# Mutating a nanobody against a HicA toxin

The target was a HicA-family addiction module toxin from Heliorestis, or possibly one domain of it. The binder, a nanobody, was modelled against the toxin's β-strands, the adjoining loops and part of a helix.

Target sequence: MKIAHRLPTLSGMDVAKVLCREGFEQRRQKGSHMRFVKVEPKAVFSVTIPGNQKDLKKGTLMGILQQAGLSKEKFLRLLSA

Starting nanobody: EVQLVESGGGLVQAGGSLRLSCAASGRTSSIEVMGWFRQAPGKERTFVARIDLFNGSTYYADSVKGRFTISRDNAKNTVYLQMNSLKPEDTAIYYCAATTSETVGPGYNYWGQGTQVTVSS

Co-folded model of the target and the binder:
């Protein structure tokens, strides 16, 4: 059986769903960008996602993960759960 | 741009109470989260409390839980920190902080100049 080692094609909405599972809440949208904020006890993480992109570039995705404080490994686990 | 100005600090005896205010100005409709931090002499700045203006949720550091209350007024431009049962270890400069709809990444990006709170025994 062939195991896929590549990130699947992801839309902005796919990433938004993962952030919500990780505790982010959607805020007011600004233009075409969706905005998500996670307010933890002592920290705040603020993320902006292009809402109109169905195939996010790898660099854009990694930037979103950085804003969210998520590692690639944790993000991949959240995708497969 | 958002500007934050703290007020209400002063000298108070242990067991007393004090209310700090953080007045926001500028593009205040963009503010999403406001918080209070404090820095004691020779120490790092530490978290005290925050309020999420979007949904009203609050959180407090363990050291102040039950004694301090963060709240906001109806205008949404001012946040308060009611400090009760004050102790000498609460002595610090208290800073107001905020995030806005343009903030990205971790942390708060707007800070006030601070207000001194001194609690004498």

Residues are numbered sequentially along each chain, not by an antibody scheme. At the start, the nanobody's CDR3 loop ran beside target V44, F45 and S46 and hydrogen-bonded to target R35. CDR1 also reached R35, while CDR2 faced target E25, R27 and the stretch from V39 to P41.

Every structure and outcome here was computed, not measured. Each mutant was built on the best design so far, called the baseline, and compared with it. All mutations were in the binder.

## CDR3 and the target's basic side chains

The first mutant was M34T+F54S+E102D+T103G. Binder M34 had no consistent partner, F54 lay against target R27, and E102 formed a salt bridge with target K30. Binder T103 touched target S46 and hydrogen-bonded through its backbone to target R35.

Against the baseline, this was predicted to be a poorer binder. It could not be placed reliably on the target, so its contacts were unknown. Two smaller side chains may have cost packing, but no mutation was isolated.

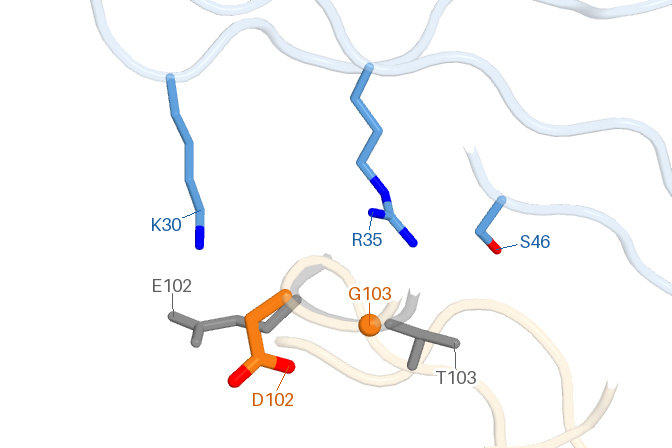
T103G and E102D near target K30, R35 and S46, with old side chains gray, new ones orange and target residues blue. In every panel, a dashed line is a polar contact in that particular model; the description keeps to bonds found in a majority of the models.

F54L+Y59V+T100V+E102D came next. The rings of binder F54 and Y59 had rested on target R27 and P41, the T100 backbone had bonded to target R35, and E102 had paired with target K30.

The set was predicted to reduce affinity sharply. No dependable pose emerged, leaving no contacts to explain the loss.

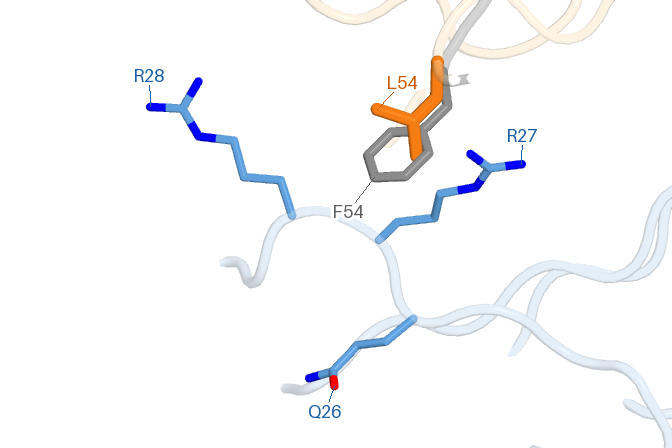
F54L beside target Q26, R27 and R28.

E102D+T103Q shortened the acid that reached target K30 and lengthened the residue that met target R35 and S46.

In the models, the pair appeared to impair binding, and the pose was uncertain. Glutamine may have fitted poorly where compact threonine had sat, though its effect could not be separated from its neighbour's.

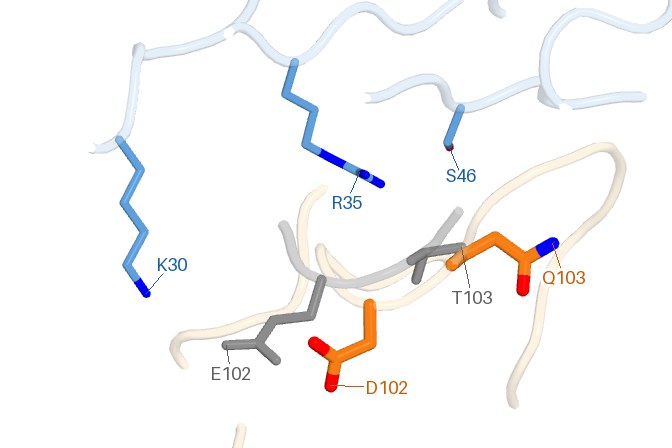
T103Q and E102D with target K30, R35 and S46.

D52T+S101W+T103D+Y108L spanned two loops. Binder D52 had a salt bridge to target R27, close to the like charge of target E25. The S101 and T103 backbones bonded to target R35, and Y108 covered target V44.

The predicted result was a much poorer binder with no settled pose. Plausible costs included the missing acid at 52 and a bulky tryptophan within the stretch that held R35.

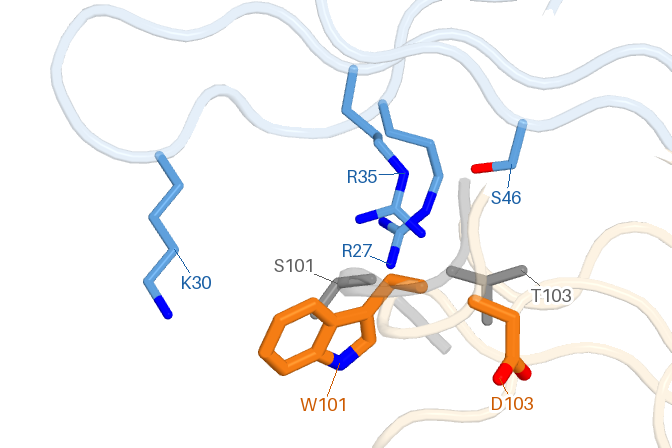
S101W and T103D with target R27, K30, R35 and S46.

E32D+T103D altered two partners of target R35: binder E32, which made a salt bridge, and T103, which made a backbone hydrogen bond.

Compared with the baseline, it was predicted to reduce affinity, and its placement was unclear. Extra negative charge near an arginine was apparently not enough. Aspartate is one carbon shorter than glutamate, so reach may have mattered at 32.

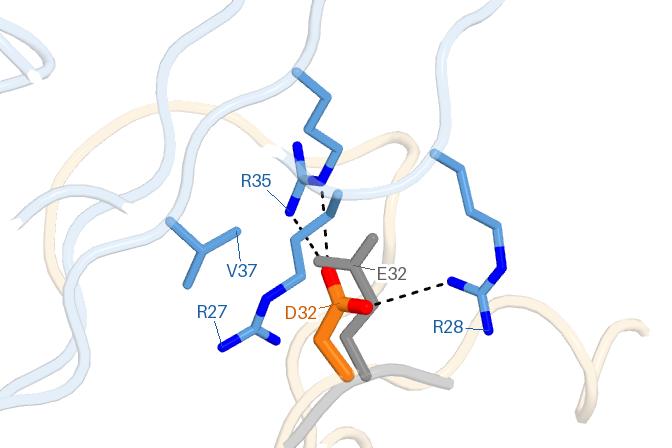
E32D among target R27, R28, R35 and V37.

## The CDR2 rings and the middle of CDR3

E32Y+F54D+Y59L+V104N replaced the acid paired with target R35, the rings on target R27 and P41, and the valine against target Q67.

This combination appeared to impair modelled binding severely. Tyrosine could not keep the salt bridge, which was one possible cause, but there was no trustworthy complex to inspect.

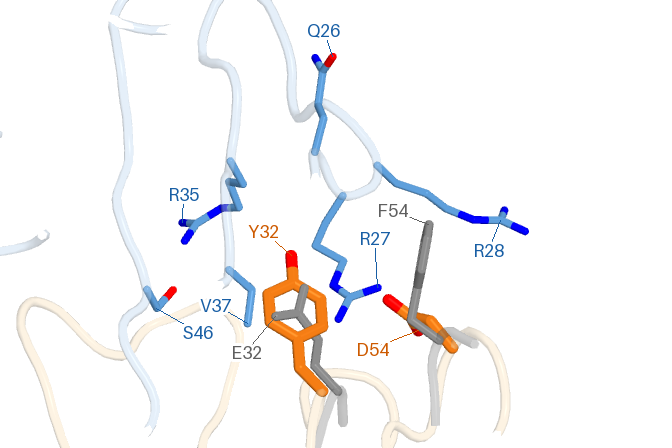
E32Y and F54D facing target residues including R27, R35 and V37.

F54Y+G105P added a hydroxyl to the ring on target R27 and replaced a glycine whose backbone hydrogen-bonded to that of target S46.

It was predicted to leave the nanobody a poorer binder, without a well-defined pose. Proline lacks an amide hydrogen and restricts the backbone, so it may have disturbed the pairing with the target strand. The tyrosine could also have contributed.

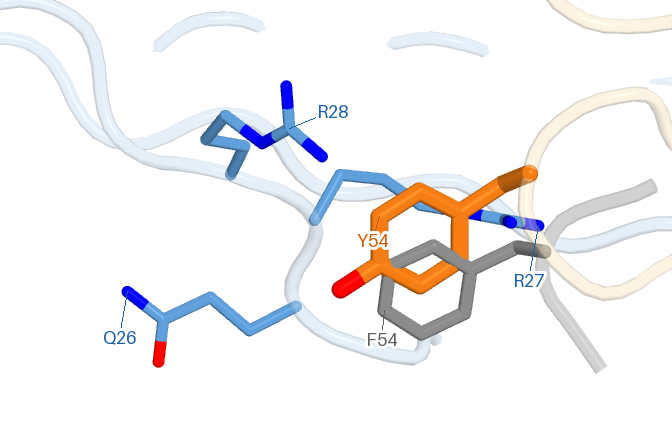
F54Y next to target Q26, R27 and R28.

Y59G+S101T+E102D+V104T removed the ring on target P41 and made small changes to the residues contacting target R35, K30 and Q67, respectively.

It was predicted to enhance affinity and became the baseline. Binder T101 kept the backbone bond to R35, and T104 still met Q67. G59 had no regular contact, while D102 gave up the K30 salt bridge and only grazed R35. Binder framework residue F47 now touched target P41, perhaps compensating for the tyrosine. The contacts did not clearly explain the gain, but the K30 bridge was dispensable in this combination.

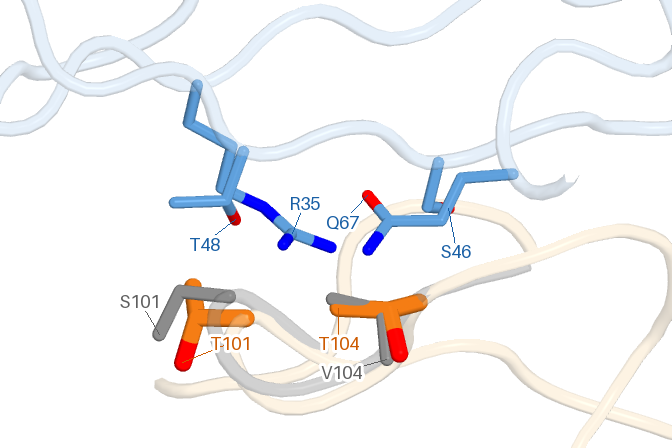
V104T and S101T with target R35, S46, T48 and Q67.

## Around target V44 and S46

On that baseline came V33L+R50P+D52A+T103S. Binder V33 had touched target V44, and R50 had lain on target V39 while bonding to the backbone of target E40. D52 had paired with target R27, and T103 had met target R35 and S46.

Computed binding appeared to suffer greatly, and no pose was convincing. Proline might have distorted the strand leading into CDR2, while alanine removed the charge that complemented R27.

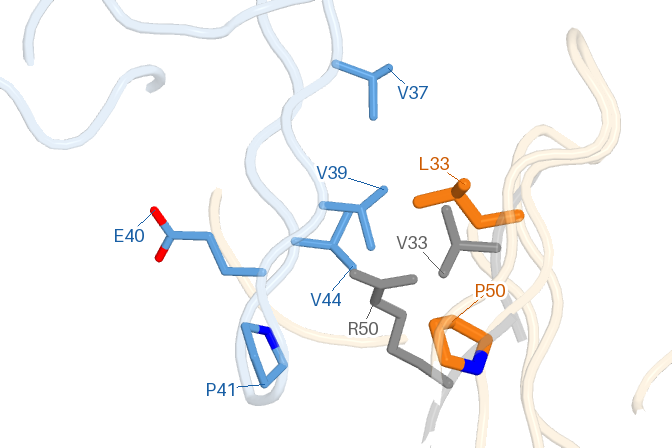
V33L and R50P with target V37, V39, E40, P41 and V44.

G107N+Y108A changed two partners of target V44. Binder G107 had made a backbone-to-backbone hydrogen bond with it, and Y108 had pressed against it.

The prediction was a far poorer binder that could not be confidently positioned. Alanine offers little surface for covering a valine, and asparagine may have crowded the backbone pairing. Either pointed to this patch being important.

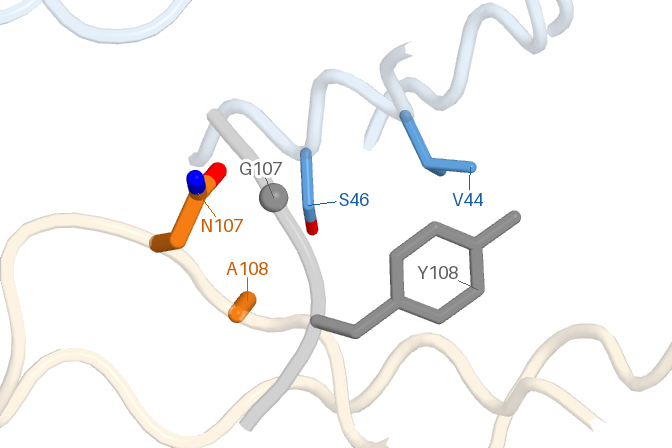
G107N and Y108A beside target V44 and S46.

T104Q+G105S lengthened the residue on target Q67 and gave a side chain to the glycine paired with target S46.

The pair was predicted to reduce affinity. Neither new residue held a contact, and neighbouring binder T103 lost its hold on both target R35 and S46. Because the damage reached an unmutated residue, this whole segment of CDR3 had probably shifted.

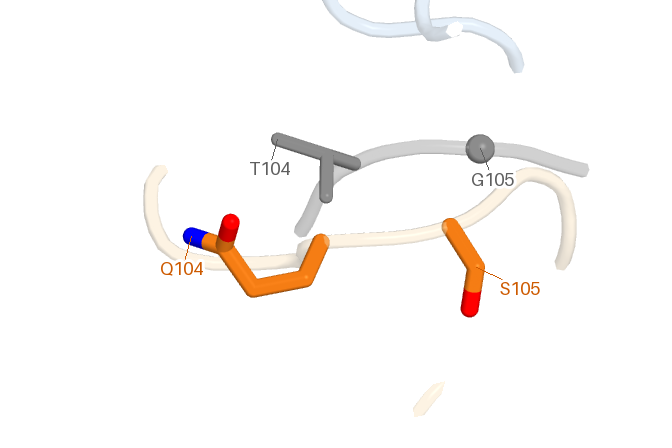
T104Q and G105S, with the old binder laid onto the new pose and no target residue near enough to draw.

V33I+N55V enlarged the valine on target V44 and replaced an asparagine that hydrogen-bonded to target E25 in this baseline.

It appeared to have essentially no effect on predicted binding and was not kept. Binder I33 still touched V44, and V55 only brushed target R27. Binder R50 gained packing and a hydrogen bond to the backbone of target P41, and D52 no longer sat near E25. These benefits may have offset the lost hydrogen bond.

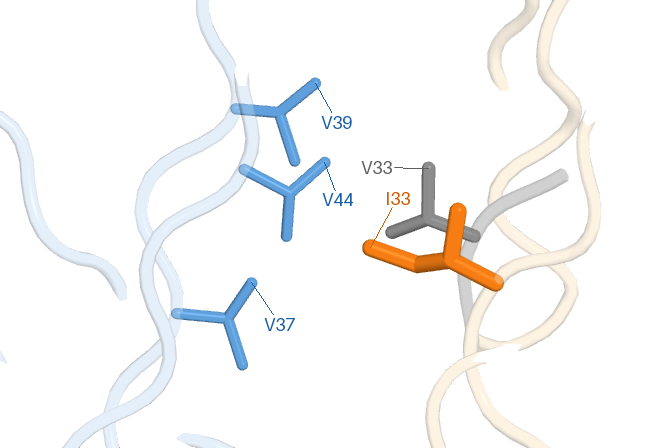
V33I against target V37, V39 and V44.

F54L+T99I+G105L+Y108L introduced aliphatic side chains throughout. Binder F54 had contacted target R27, T99 and Y108 had both contacted target V44, and G105 had paired with target S46.

This was predicted to make a much poorer binder, with an unresolved pose. One reading was that leucine at 105 obstructed the close approach of the backbones. That fitted the proline and serine mutants, although none changed 105 alone.

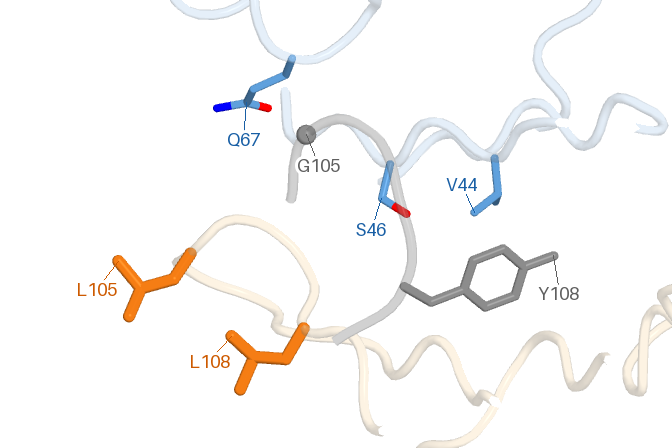
G105L and Y108L near target V44, S46 and Q67, with the mutant laid onto the earlier design's pose.

## Target V39 to P41 and the nearby arginines

R50Y+F54P exchanged the arginine that contacted target V39 and E40, along with the ring on target R27.

Compared with the baseline, it was predicted to enhance affinity, and both mutations were carried forward. Binder Y50 lay across target V39, E40 and P41, P54 still touched R27, and binder E32 gained a salt bridge to R27. Packing on the valine and proline may have been worth more than arginine's hydrogen bond, though the two mutations shared the credit.

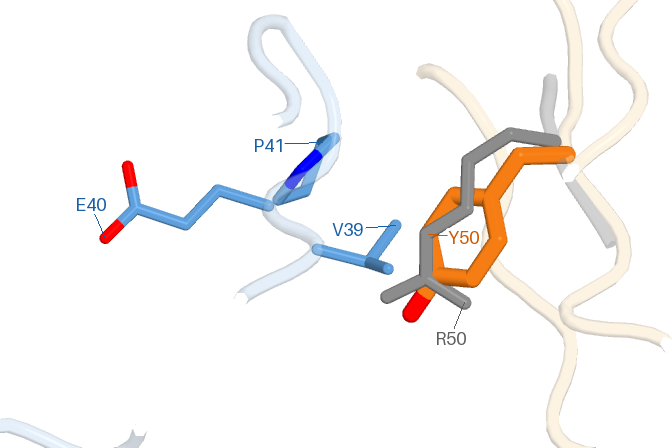
R50Y beside target V39, E40 and P41.

S29F+M34T+Y50V+T101Q followed. Binder S29 and M34 had no stable target contacts, Y50 spanned target V39 to P41, and the T101 backbone bonded to target R35.

In the models it appeared to improve binding, and it became the baseline. V50 retained V39 and P41, suggesting that a small nonpolar side chain sufficed. Q101 kept the backbone bond, as serine and threonine had. F29 and T34 made no lasting contacts, so any contribution from them was probably indirect. No new contact accounted for the improvement.

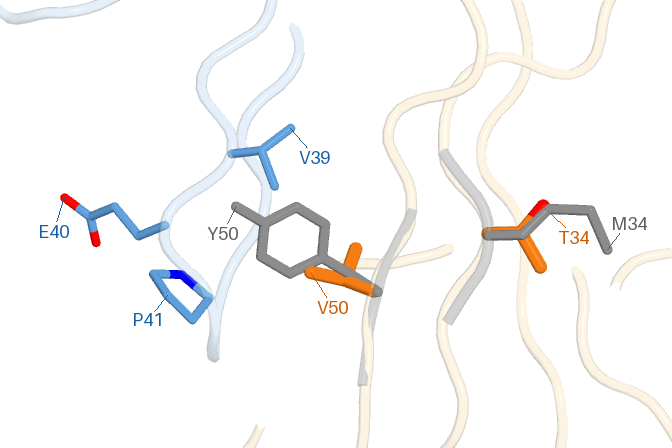
Y50V and M34T with target V39, E40 and P41.

E32W+D52S+T100Q+T104L replaced the acids paired with target R35 and R27, the second of which also touched target V39. Binder T100 had bonded to R35 through its backbone, and T104 had leaned on target Q67.

The nanobody was predicted to become a far poorer binder, and no reliable pose was found. Losing both acids was a likely cause, consistent with the earlier mutants that removed either one.

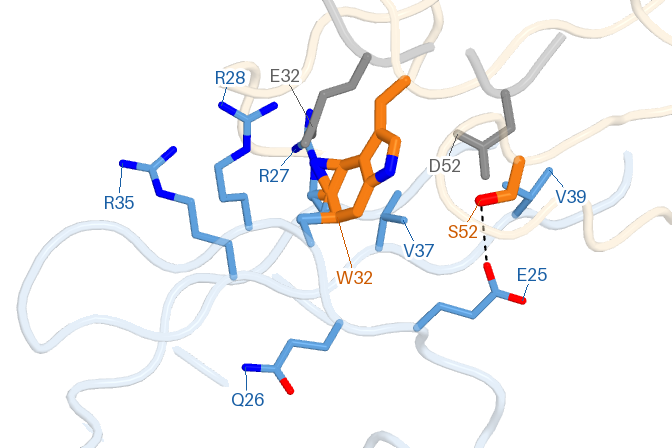
E32W and D52S with target residues including E25, R27, R35 and V39.

V50R+Q101S+D102E+T104V restored the starting residues at these positions. Binder V50 had touched target V39 and P41, Q101 had bonded to target R35, D102 had skimmed it, and T104 had met target Q67.

The reversion was predicted to reduce affinity and was dropped. R50 regained its hydrogen bond to target E40 but lacked the P41 contact, E102 recovered the target K30 salt bridge, and S101 and V104 kept their predecessors' contacts. The added polar interactions may not have repaid the cost of ordering and desolvating long, charged side chains.

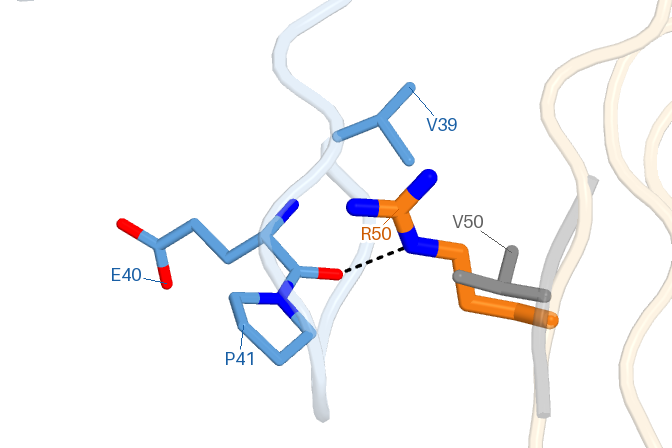
V50R facing target V39, E40 and P41.

## What this target wants from a binder

The best design carried S29F+M34T+R50V+F54P+Y59G+S101Q+E102D+V104T. It had a confidently modelled interface and was predicted to bind far better than the start.

Final nanobody: EVQLVESGGGLVQAGGSLRLSCAASGRTFSIEVTGWFRQAPGKERTFVAVIDLPNGSTGYADSVKGRFTISRDNAKNTVYLQMNSLKPEDTAIYYCAATTQDTTGPGYNYWGQGTQVTVSS

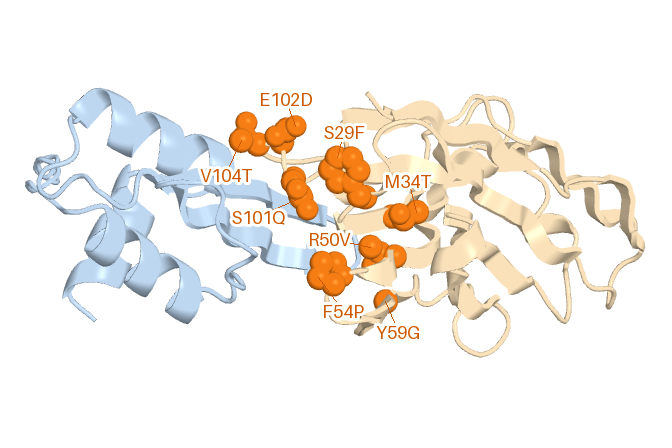
The whole final complex, with the target pale blue, the binder pale orange and side chains that differ from the start as orange spheres.

The predictions favored a CDR3 that held the target through its backbone. Binder positions 100, 101 and 103 bonded to target R35, while G105 and G107 paired with target S46 and V44. Binder V33, T99 and Y108 surrounded V44, and P106 rested on target F45. Every mutant that changed T103, G105, G107 or Y108 fared worse, which argued for keeping the compact threonine, both glycines and the aromatic ring.

They also favored glutamate at binder 32 and aspartate at 52, opposite target R35 and R27, and an uncharged packing residue at 50 against target V39 and P41. Proline served at 54 and threonine at 104, while 101 kept its bond with several polar side chains. Neither the ring at 59 nor the salt bridge to target K30 was required.

Since mutations always came in groups, these preferences remained inferences. The changes to avoid, by these predictions, were crowding the paired backbones, uncovering target V44 and removing the acids that met the two arginines.